The starting design is an 88-residue minibinder, modelled in complex with a HEPN domain-containing protein from Thermococcaceae; the target sequence used may be one domain of that protein.

Target sequence: MKRAEVFWSAGEYMMKQGYYDIAAFNFEQAVQLRLKAILLELTGDVLKTHSIRTLLDAIGEALGRREEVRKFIREHRNDIKALEDTYVETRYEAVVYKDYDAEAIRKSAKLILDFVEEFVRKNGEHSKVANQEDEKEVSDDKELPQVSSSDKGGM
Starting design: DDEEYEELFEEFEEAEEMLKDGEISYEEFEKMADFAMDVHKEENGDFENLSDLEFFNFILLIDVLIVNAKDKERKEKAFKRWERIVDL

Predicted structure:
Amino acid sequence: MKRAEVFWSAGEYMMKQGYYDIAAFNFEQAVQLRLKAILLELTGDVLKTHSIRTLLDAIGEALGRREEVRKFIREHRNDIKALEDTYVETRYEAVVYKDYDAEAIRKSAKLILDFVEEFVRKNGEHSKVANQEDEKEVSDDKELPQVSSSDKGGM
Amino acid sequence: DDEEYEELFEEFEEAEEMLKDGEISYEEFEKMADFAMDVHKEENGDFENLSDLEFFNFILLIDVLIVNAKDKERKEKAFKRWERIVDL
Repeated sequence: MKRAEVFWSAGEYMMKQGYYDIAAFNFEQAVQLRLKAILLELTGDVLKTHSIRTLLDAIGEALGRREEVRKFIREHRNDIKALEDTYVETRYEAVVYKDYDAEAIRKSAKLILDFVEEFVRKNGEHSKVANQEDEKEVSDDKELPQVSSSDKGGM
Repeated sequence: DDEEYEELFEEFEEAEEMLKDGEISYEEFEKMADFAMDVHKEENGDFENLSDLEFFNFILLIDVLIVNAKDKERKEKAFKRWERIVDL
């Protein structure tokens, strides 16, 4: 089990137990660790930061699609801020989370994880331009109008 | 593997329940968590080579210490344990 998945599982358990602030903290840690793991795999280095925004921005730069990531950051800035605040609120402040607060954090964490997984998958496949089309279905420009079949550039 | 996970998780759940019911104190739970971590450190020298099962177990133990800490000093002590296994 990857370390990010351990934190996610711990978050789910704590949610079930009604420990909403620590559940949110674990979901935030899952996001941070997954982003750090992606960045390590892409660059060979690990940023020593807890900033989700900074980690996302670095991943975008590493894959040459920084503006696409920055658009996501701007569009979801409140989700990212809420996640980043969870660390400080849990560790240094006496903030009481309700179930709906922790649920919102879980959803924000999933939103970010879903984005980065798809972003990496899509741009990792893009860097493999020479590979063959896999599973049909997608039309291809080389097969121009005479065919309605798929595609050279897929997945 | 799954059976080992289930047994360890059941042991954790039982200890957590005993803490909730007052059958053991926070300090008794803390000593149990510290003993488990100390055994690993004695055998391995550090926490860099935790298995996923060990990591999960330590995270759960530390989460319980955080959630049940009655003051900032206990809570910070629990977060220091978290740093030792996560921020290596």

The binder sits on the target through three of its helices. In helix 1, Phe9 and Phe12 rest against the target's Tyr13, while Glu16 and Lys20 hydrogen-bond nearby. Helix 3 supplies the greasy centre: Phe55, Phe56, Ile59 and Leu60 cover target residues Arg3, Val6, Phe7, Ser9 and Ala10, and Asp63 reaches Asn26. In helix 4, Phe79 and Trp82 lie over the target's Phe25, and Glu76 and Glu83 pair with its Arg91. No binding experiment stands behind what follows: the structures and the effects on affinity are all computed.

It is F9V + D63I + K75Y that is being evaluated, and the resulting binder is predicted to be a far looser binder of the target than the template, which stays unchanged. In the template, Phe9 touches the target's Tyr13, Asp63 touches Met14 and Ile22 and hydrogen-bonds to Asn26, and Lys75 in helix 4 hydrogen-bonds to the backbone of Thr90. The variant's placement is too uncertain to assign new contacts. Isoleucine cannot replace the side-chain hydrogen bond to Asn26, which may contribute.

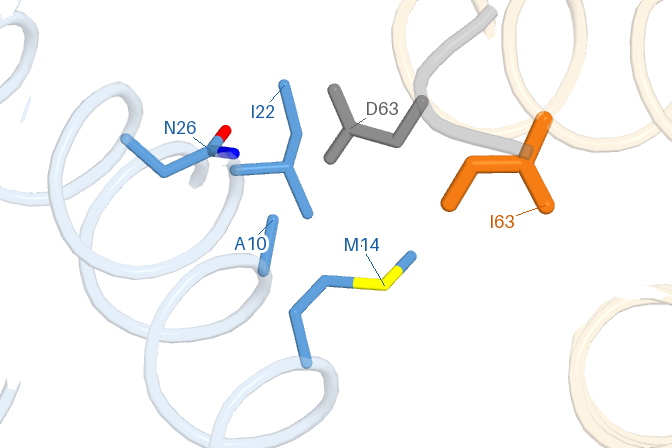
D63I from the first variant, laid onto the earlier design's pose, with the old side chain in gray, the new one in orange and target residues Ala10, Met14, Ile22 and Asn26 in blue. Here and below, any dashes link polar atoms that lie close in one sampled model; the text goes by what most predictions agree on, which may be fewer bonds.

The F9V + F55I + E83S variant's affinity for the target is estimated to be much lower than that of the template, which is kept. Val9 still touches the target's Tyr13. In helix 3, Ile55 keeps Arg3 and Val6 but loses Phe7, and in helix 4 Ser83 gives up the salt bridge to Arg91. The hydrogen bond from Glu16 to Tyr13 also goes. A likely factor is that serine has no charge to offer Arg91, though the three mutations are not separated.

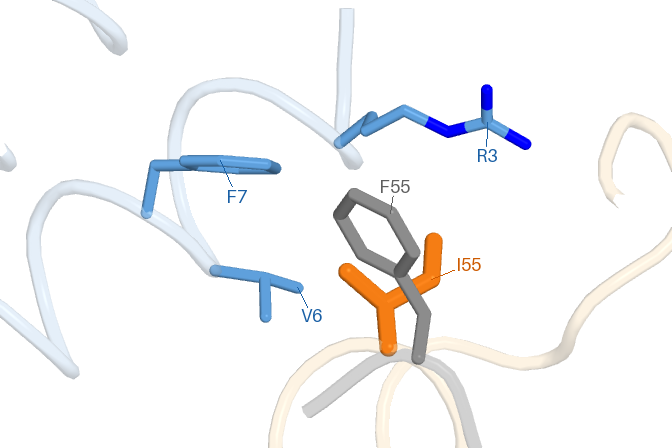
F55I, with target residues Arg3, Val6 and Phe7.

Our model estimates that F56Y + D63N + I66L boosts binding, and all three mutations, all in helix 3, enter the template. Tyr56 keeps the target's Val6 but leaves Ser9 and Ala10. Asn63 retains Met14 and the hydrogen bond to Asn26, losing Ile22, which Leu66 still covers as Ile66 did. Phe9 now also reaches Ser9 and Ala10, and Phe12 reaches Met14. One plausible reason is that asparagine keeps the polar link to Asn26 without a buried charge; the gain belongs to the trio, not to any one member.

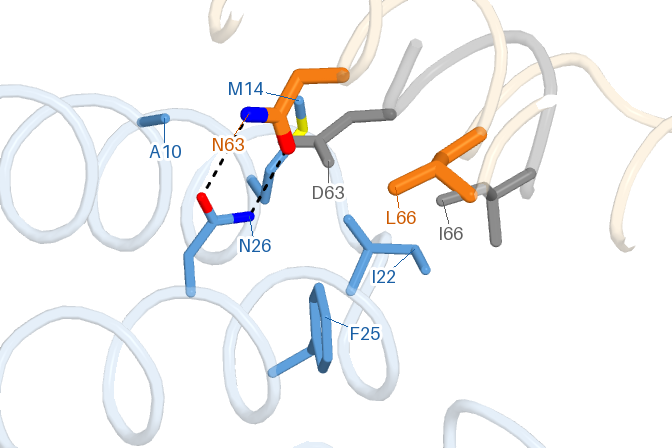
D63N and I66L, with target residues Ala10, Met14, Ile22, Phe25 and Asn26.

It is F9Y + D87R that is being evaluated, and the resulting binder is predicted to be a far looser binder of the target than the template, which stands. Phe9 lies against the target's Ser9, Ala10 and Tyr13, and Asp87, in the loop near the binder's C-terminus, forms a salt bridge with Arg91. Both replacements lose lasting contact as the whole pose shifts. Arg87 has the same charge as the target's Arg91, so repulsion may play a part.

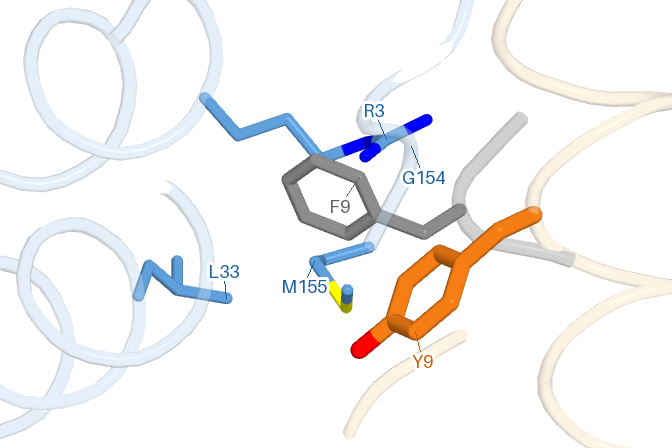
F9Y, with the old binder laid onto the new pose and target residues Arg3, Leu33, Gly154 and Met155.

The N63F + F79L + E83D variant's affinity for the target is estimated to be much lower than that of the template, which is retained. Phe63 touches the target's Ala10, Met14 and Asn26 but no longer hydrogen-bonds to Asn26. Leu79 keeps Phe25 and Arg91 while losing Thr90, and Asp83 preserves the salt bridge to Arg91. Phenylalanine adds greasy surface but cannot satisfy Asn26 through its side chain, which may explain part of the loss.

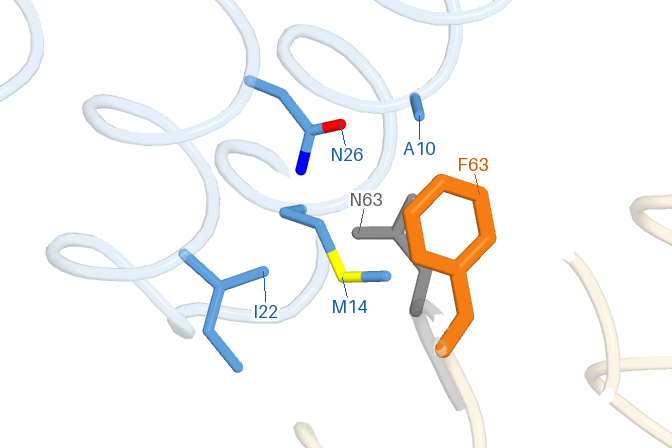
N63F, with target residues Ala10, Met14, Ile22 and Asn26.

Our model estimates that F55E + K75F greatly diminishes binding, so the template does not change. Phe55 covers the target's Arg3, Val6, Phe7 and Leu33; Glu55 instead ends up loosely near Lys48 and His50, in a different pose. Phe75 meets Met14 and Ile22, whereas Lys75 has only slight contact with Asp21 and Thr90. A charged side chain is probably a poor substitute for an aromatic ring beside Val6, Phe7 and Leu33.

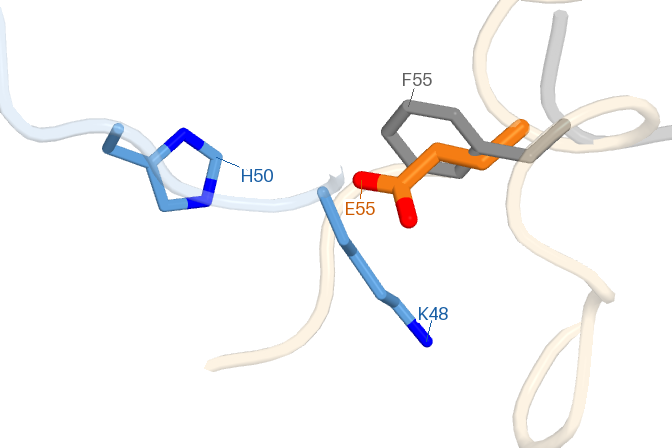
F55E, with the old binder laid onto the new pose and target residues Lys48 and His50.

It is Y5F + E83D that is being evaluated, and the resulting binder is predicted to be a tighter binder of the target than the template; both mutations are carried forward. Tyr5, near the start of helix 1, only grazes the target's Lys2, while Phe5 settles against Met1, Val6 and Ser9. Asp83 keeps the salt bridge to Arg91 with less packing than Glu83. Tyr56 gains a side-chain hydrogen bond to the backbone of Met1 and touches Met1 and Arg3. Without its hydroxyl, the ring at position 5 probably suits Met1 and Val6 better, although the contribution of E83D is not isolated.

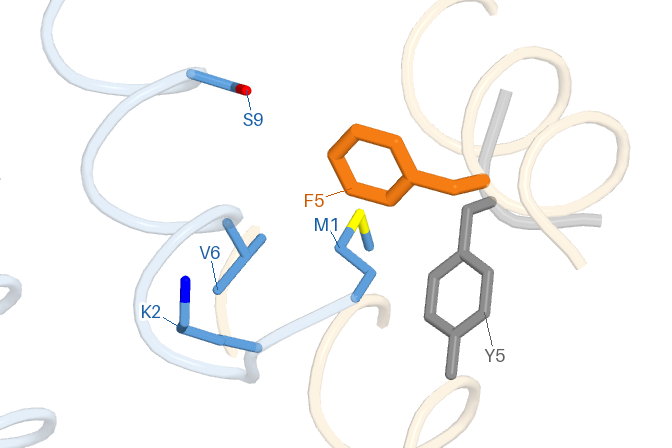
Y5F, with target residues Met1, Lys2, Val6 and Ser9.

The D2N + L66K variant's affinity for the target is estimated to be much lower than that of the template, which remains in place. Asp2, at the binder's N-terminus, has only slight contact with the target's Met1, and Asn2 has as little with Val147. Lys66 still lies against Ile22, but the pose shifts: Phe5 loses Val6 and Ser9, and Phe55 loses Leu33. Placing a positive charge against greasy Ile22 is a likely cost.

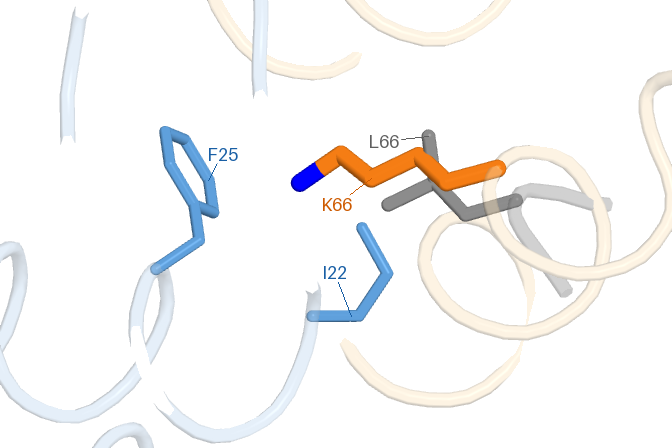
L66K, with the old binder laid onto the new pose and target residues Ile22 and Phe25.

Our model estimates that D52A + F55S + F79W diminishes binding, and the template is kept. At the start of helix 3, Asp52 forms a salt bridge with the target's Arg3, which Ala52 cannot. Ser55 hydrogen-bonds to Arg3 but abandons Val6, Phe7 and Leu33. Trp79 holds Phe25 and Arg91 without Thr90. The small, polar serine probably leaves the greasy patch under position 55 poorly covered.

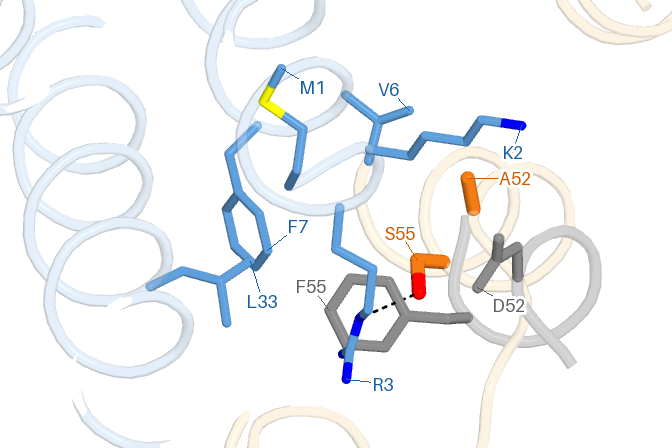
F55S and D52A, with target residues Met1, Lys2, Arg3, Val6, Phe7 and Leu33.

It is E17D + L66I + K75P that is being evaluated, and the resulting binder is predicted to be a looser binder of the target than the template, which holds. Glu17 in helix 1 only skims the target's Tyr13, and Asp17 loses even that. Ile66 keeps Ile22. Lys75 forms a salt bridge with Asp21, and Pro75 makes no lasting contact. The missing positive charge opposite Asp21 is the clearest change and a reasonable part of the explanation.

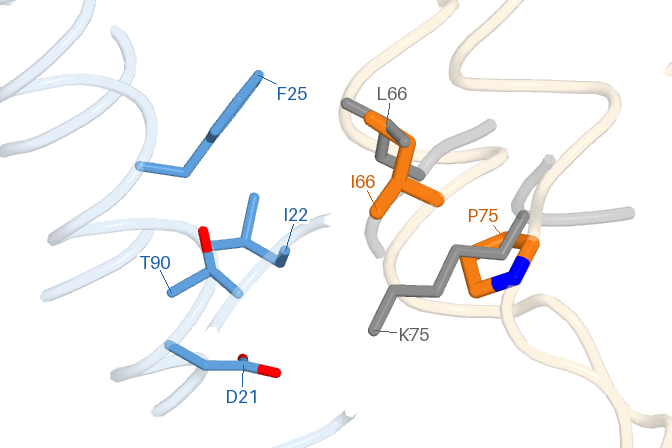
L66I and K75P, with target residues Asp21, Ile22, Phe25 and Thr90.

The F5W + F9L + F79L variant's affinity for the target is estimated to be lower than that of the template, which is unchanged. Trp5 keeps the target's Val6 and Ser9 but drops Met1, and Tyr56 loses its contacts with Met1 too. Leu9 lets go of Ser9, Ala10 and Tyr13, and Leu79 loses Thr90. Leucine lacks the flat aromatic face that phenylalanine offers Tyr13, which may matter here.

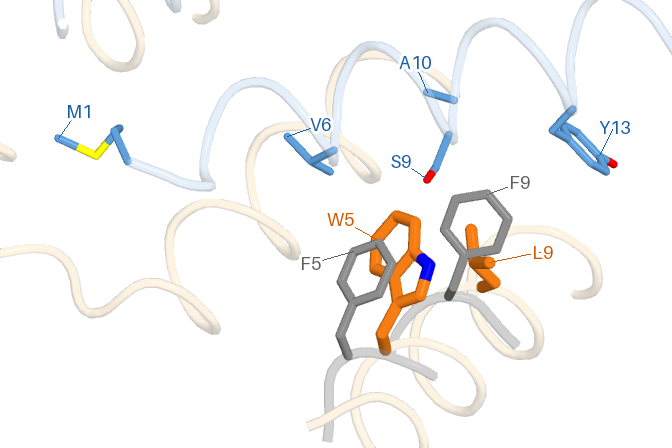
F5W and F9L, with target residues Met1, Val6, Ser9, Ala10 and Tyr13.

Our model estimates that F12Y + L60Q greatly diminishes binding, leaving the template as it is. Phe12 in helix 1 rests on the target's Tyr13 and Met14; Tyr12 keeps neither. Leu60 in helix 3 rests on Val6, whereas Gln60 makes only faint contact with Ala10 and Tyr13. Both mutations add polarity where the template presents greasy surface, a probable reason for the loss.

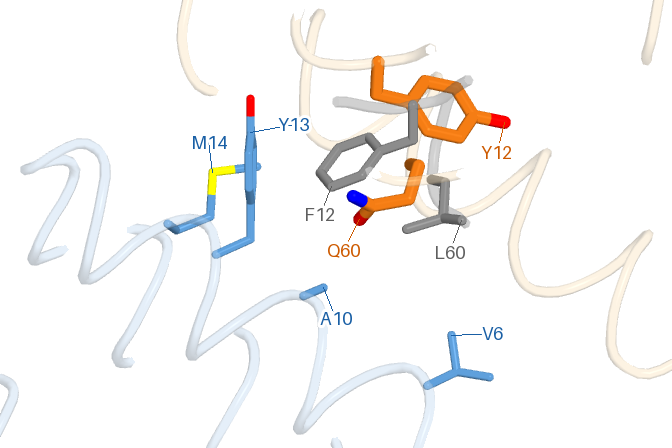
L60Q and F12Y, with target residues Val6, Ala10, Tyr13 and Met14.

It is V67Y + F79M that is being evaluated, and the resulting binder is predicted to be a far looser binder of the target than the template, which stays. Val67, late in helix 3, touches the target's Met14, Tyr19 and Ile22. Tyr67 loses Ile22 but gains a hydrogen bond to Tyr19. Met79 keeps Phe25 and Arg91 without Thr90. These local changes do not account for so large a drop, though the bulk of tyrosine may be hard to fit.

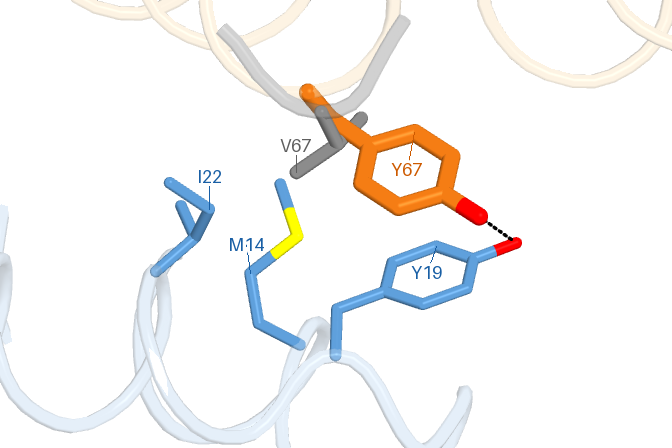
V67Y, with target residues Met14, Tyr19 and Ile22.

The F9Y + D52G + I59L variant's affinity for the target is estimated to be much lower than that of the template, which persists. Tyr9 hydrogen-bonds to the backbone of the target's Ser9 and keeps Tyr13, but loses its packing against Ser9 and Ala10. Gly52 cannot form the salt bridge to Arg3. Leu59 preserves the contacts of Ile59 with Val6 and Phe7. The lost charge pair at Arg3 is one likely contributor.

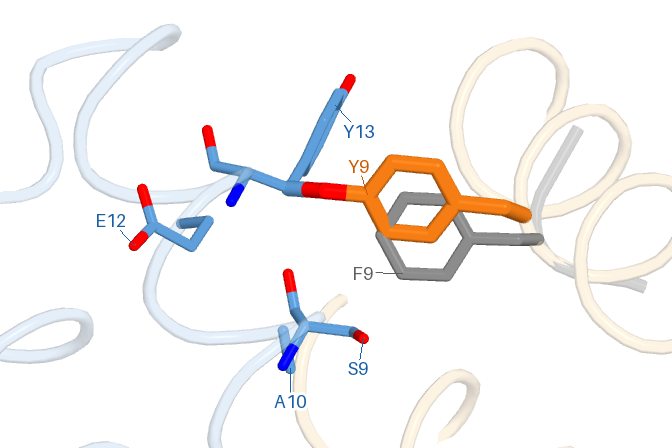
F9Y, with target residues Ser9, Ala10, Glu12 and Tyr13.

Our model estimates that F9Y + F79E + D87I greatly diminishes binding, and the template is retained. Tyr9 again hydrogen-bonds to the backbone of the target's Ser9, now without touching Ala10 or Tyr13. Glu79 gains a salt bridge to Arg91 but forfeits Phe25 and Thr90. Position 87 has no lasting contact before or after. Phe5 also loses Met1, Val6 and Ser9. The new charge pair probably does not repay the lost aromatic contact with Phe25.

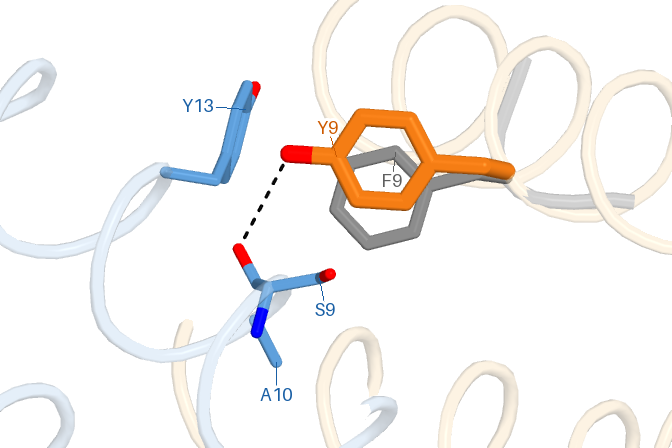
F9Y, with target residues Ser9, Ala10 and Tyr13.

It is E13K + F55Y + L66V that is being evaluated, and the resulting binder is predicted to be a far looser binder of the target than the template, which is kept. Lys13 in helix 1 still touches the target's Tyr13, and Val66 still touches Ile22. Tyr55 retains Arg3 and Phe7 but loses Val6 and Leu33. The added hydroxyl may sit badly in this greasy patch, yet the surviving contacts leave much of the drop unexplained.

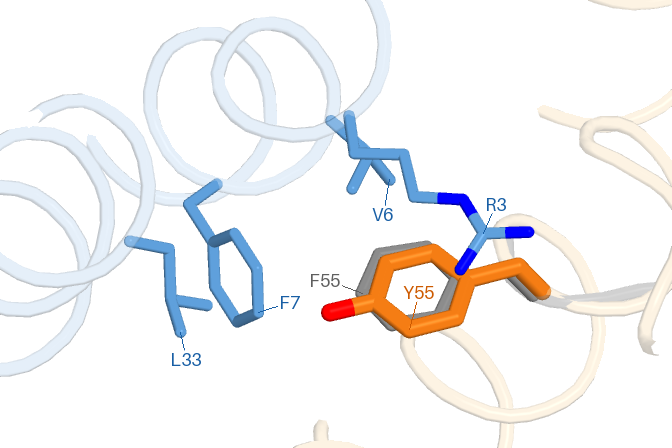
F55Y, with target residues Arg3, Val6, Phe7 and Leu33.

The best design overall is therefore the template formed by Y5F + E83D on top of F56Y + D63N + I66L, and its affinity is predicted to be far higher than that of the starting design.

Final design: DDEEFEELFEEFEEAEEMLKDGEISYEEFEKMADFAMDVHKEENGDFENLSDLEFYNFILLINVLLVNAKDKERKEKAFKRWDRIVDL

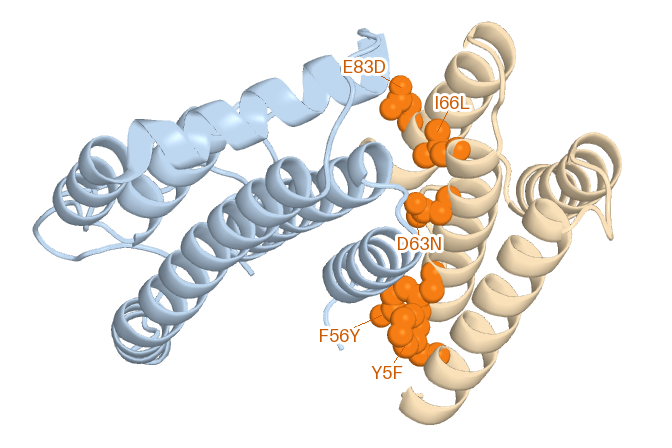
The whole final complex, with the target in pale blue, the binder in pale orange and the side chains that differ from the start as orange spheres.

The predictions favor a binder that meets this target with a greasy, largely aromatic face, bordered by charges that match the target's own. Phenylalanine is favored at positions 5, 9, 12 and 55, against Met1, Val6, Phe7, Ser9, Ala10, Tyr13, Met14 and Leu33. Every replacement tried at 9, 12 and 55 falls in a weaker variant, including tyrosine, which differs only by a hydroxyl. Phe79 likewise outlasts leucine, methionine, tryptophan and glutamate beside Phe25. Leucine at 60 and 66 and valine at 67 complete the greasy surface, and polar or charged substitutes at 60 and 66 appear only in much weaker variants.

Polar groups are favored where they have a partner: Asn63 for Asn26, Tyr56 for the backbone of Met1, Asp52 for Arg3, Lys75 for Asp21, and an acid at 83 for Arg91. What the predictions disfavor is charge over the greasy patch, loss of these pairings, and a positive charge near Arg91. Every variant combines at least two mutations, so these preferences describe patterns across variants, not the measured worth of any single residue.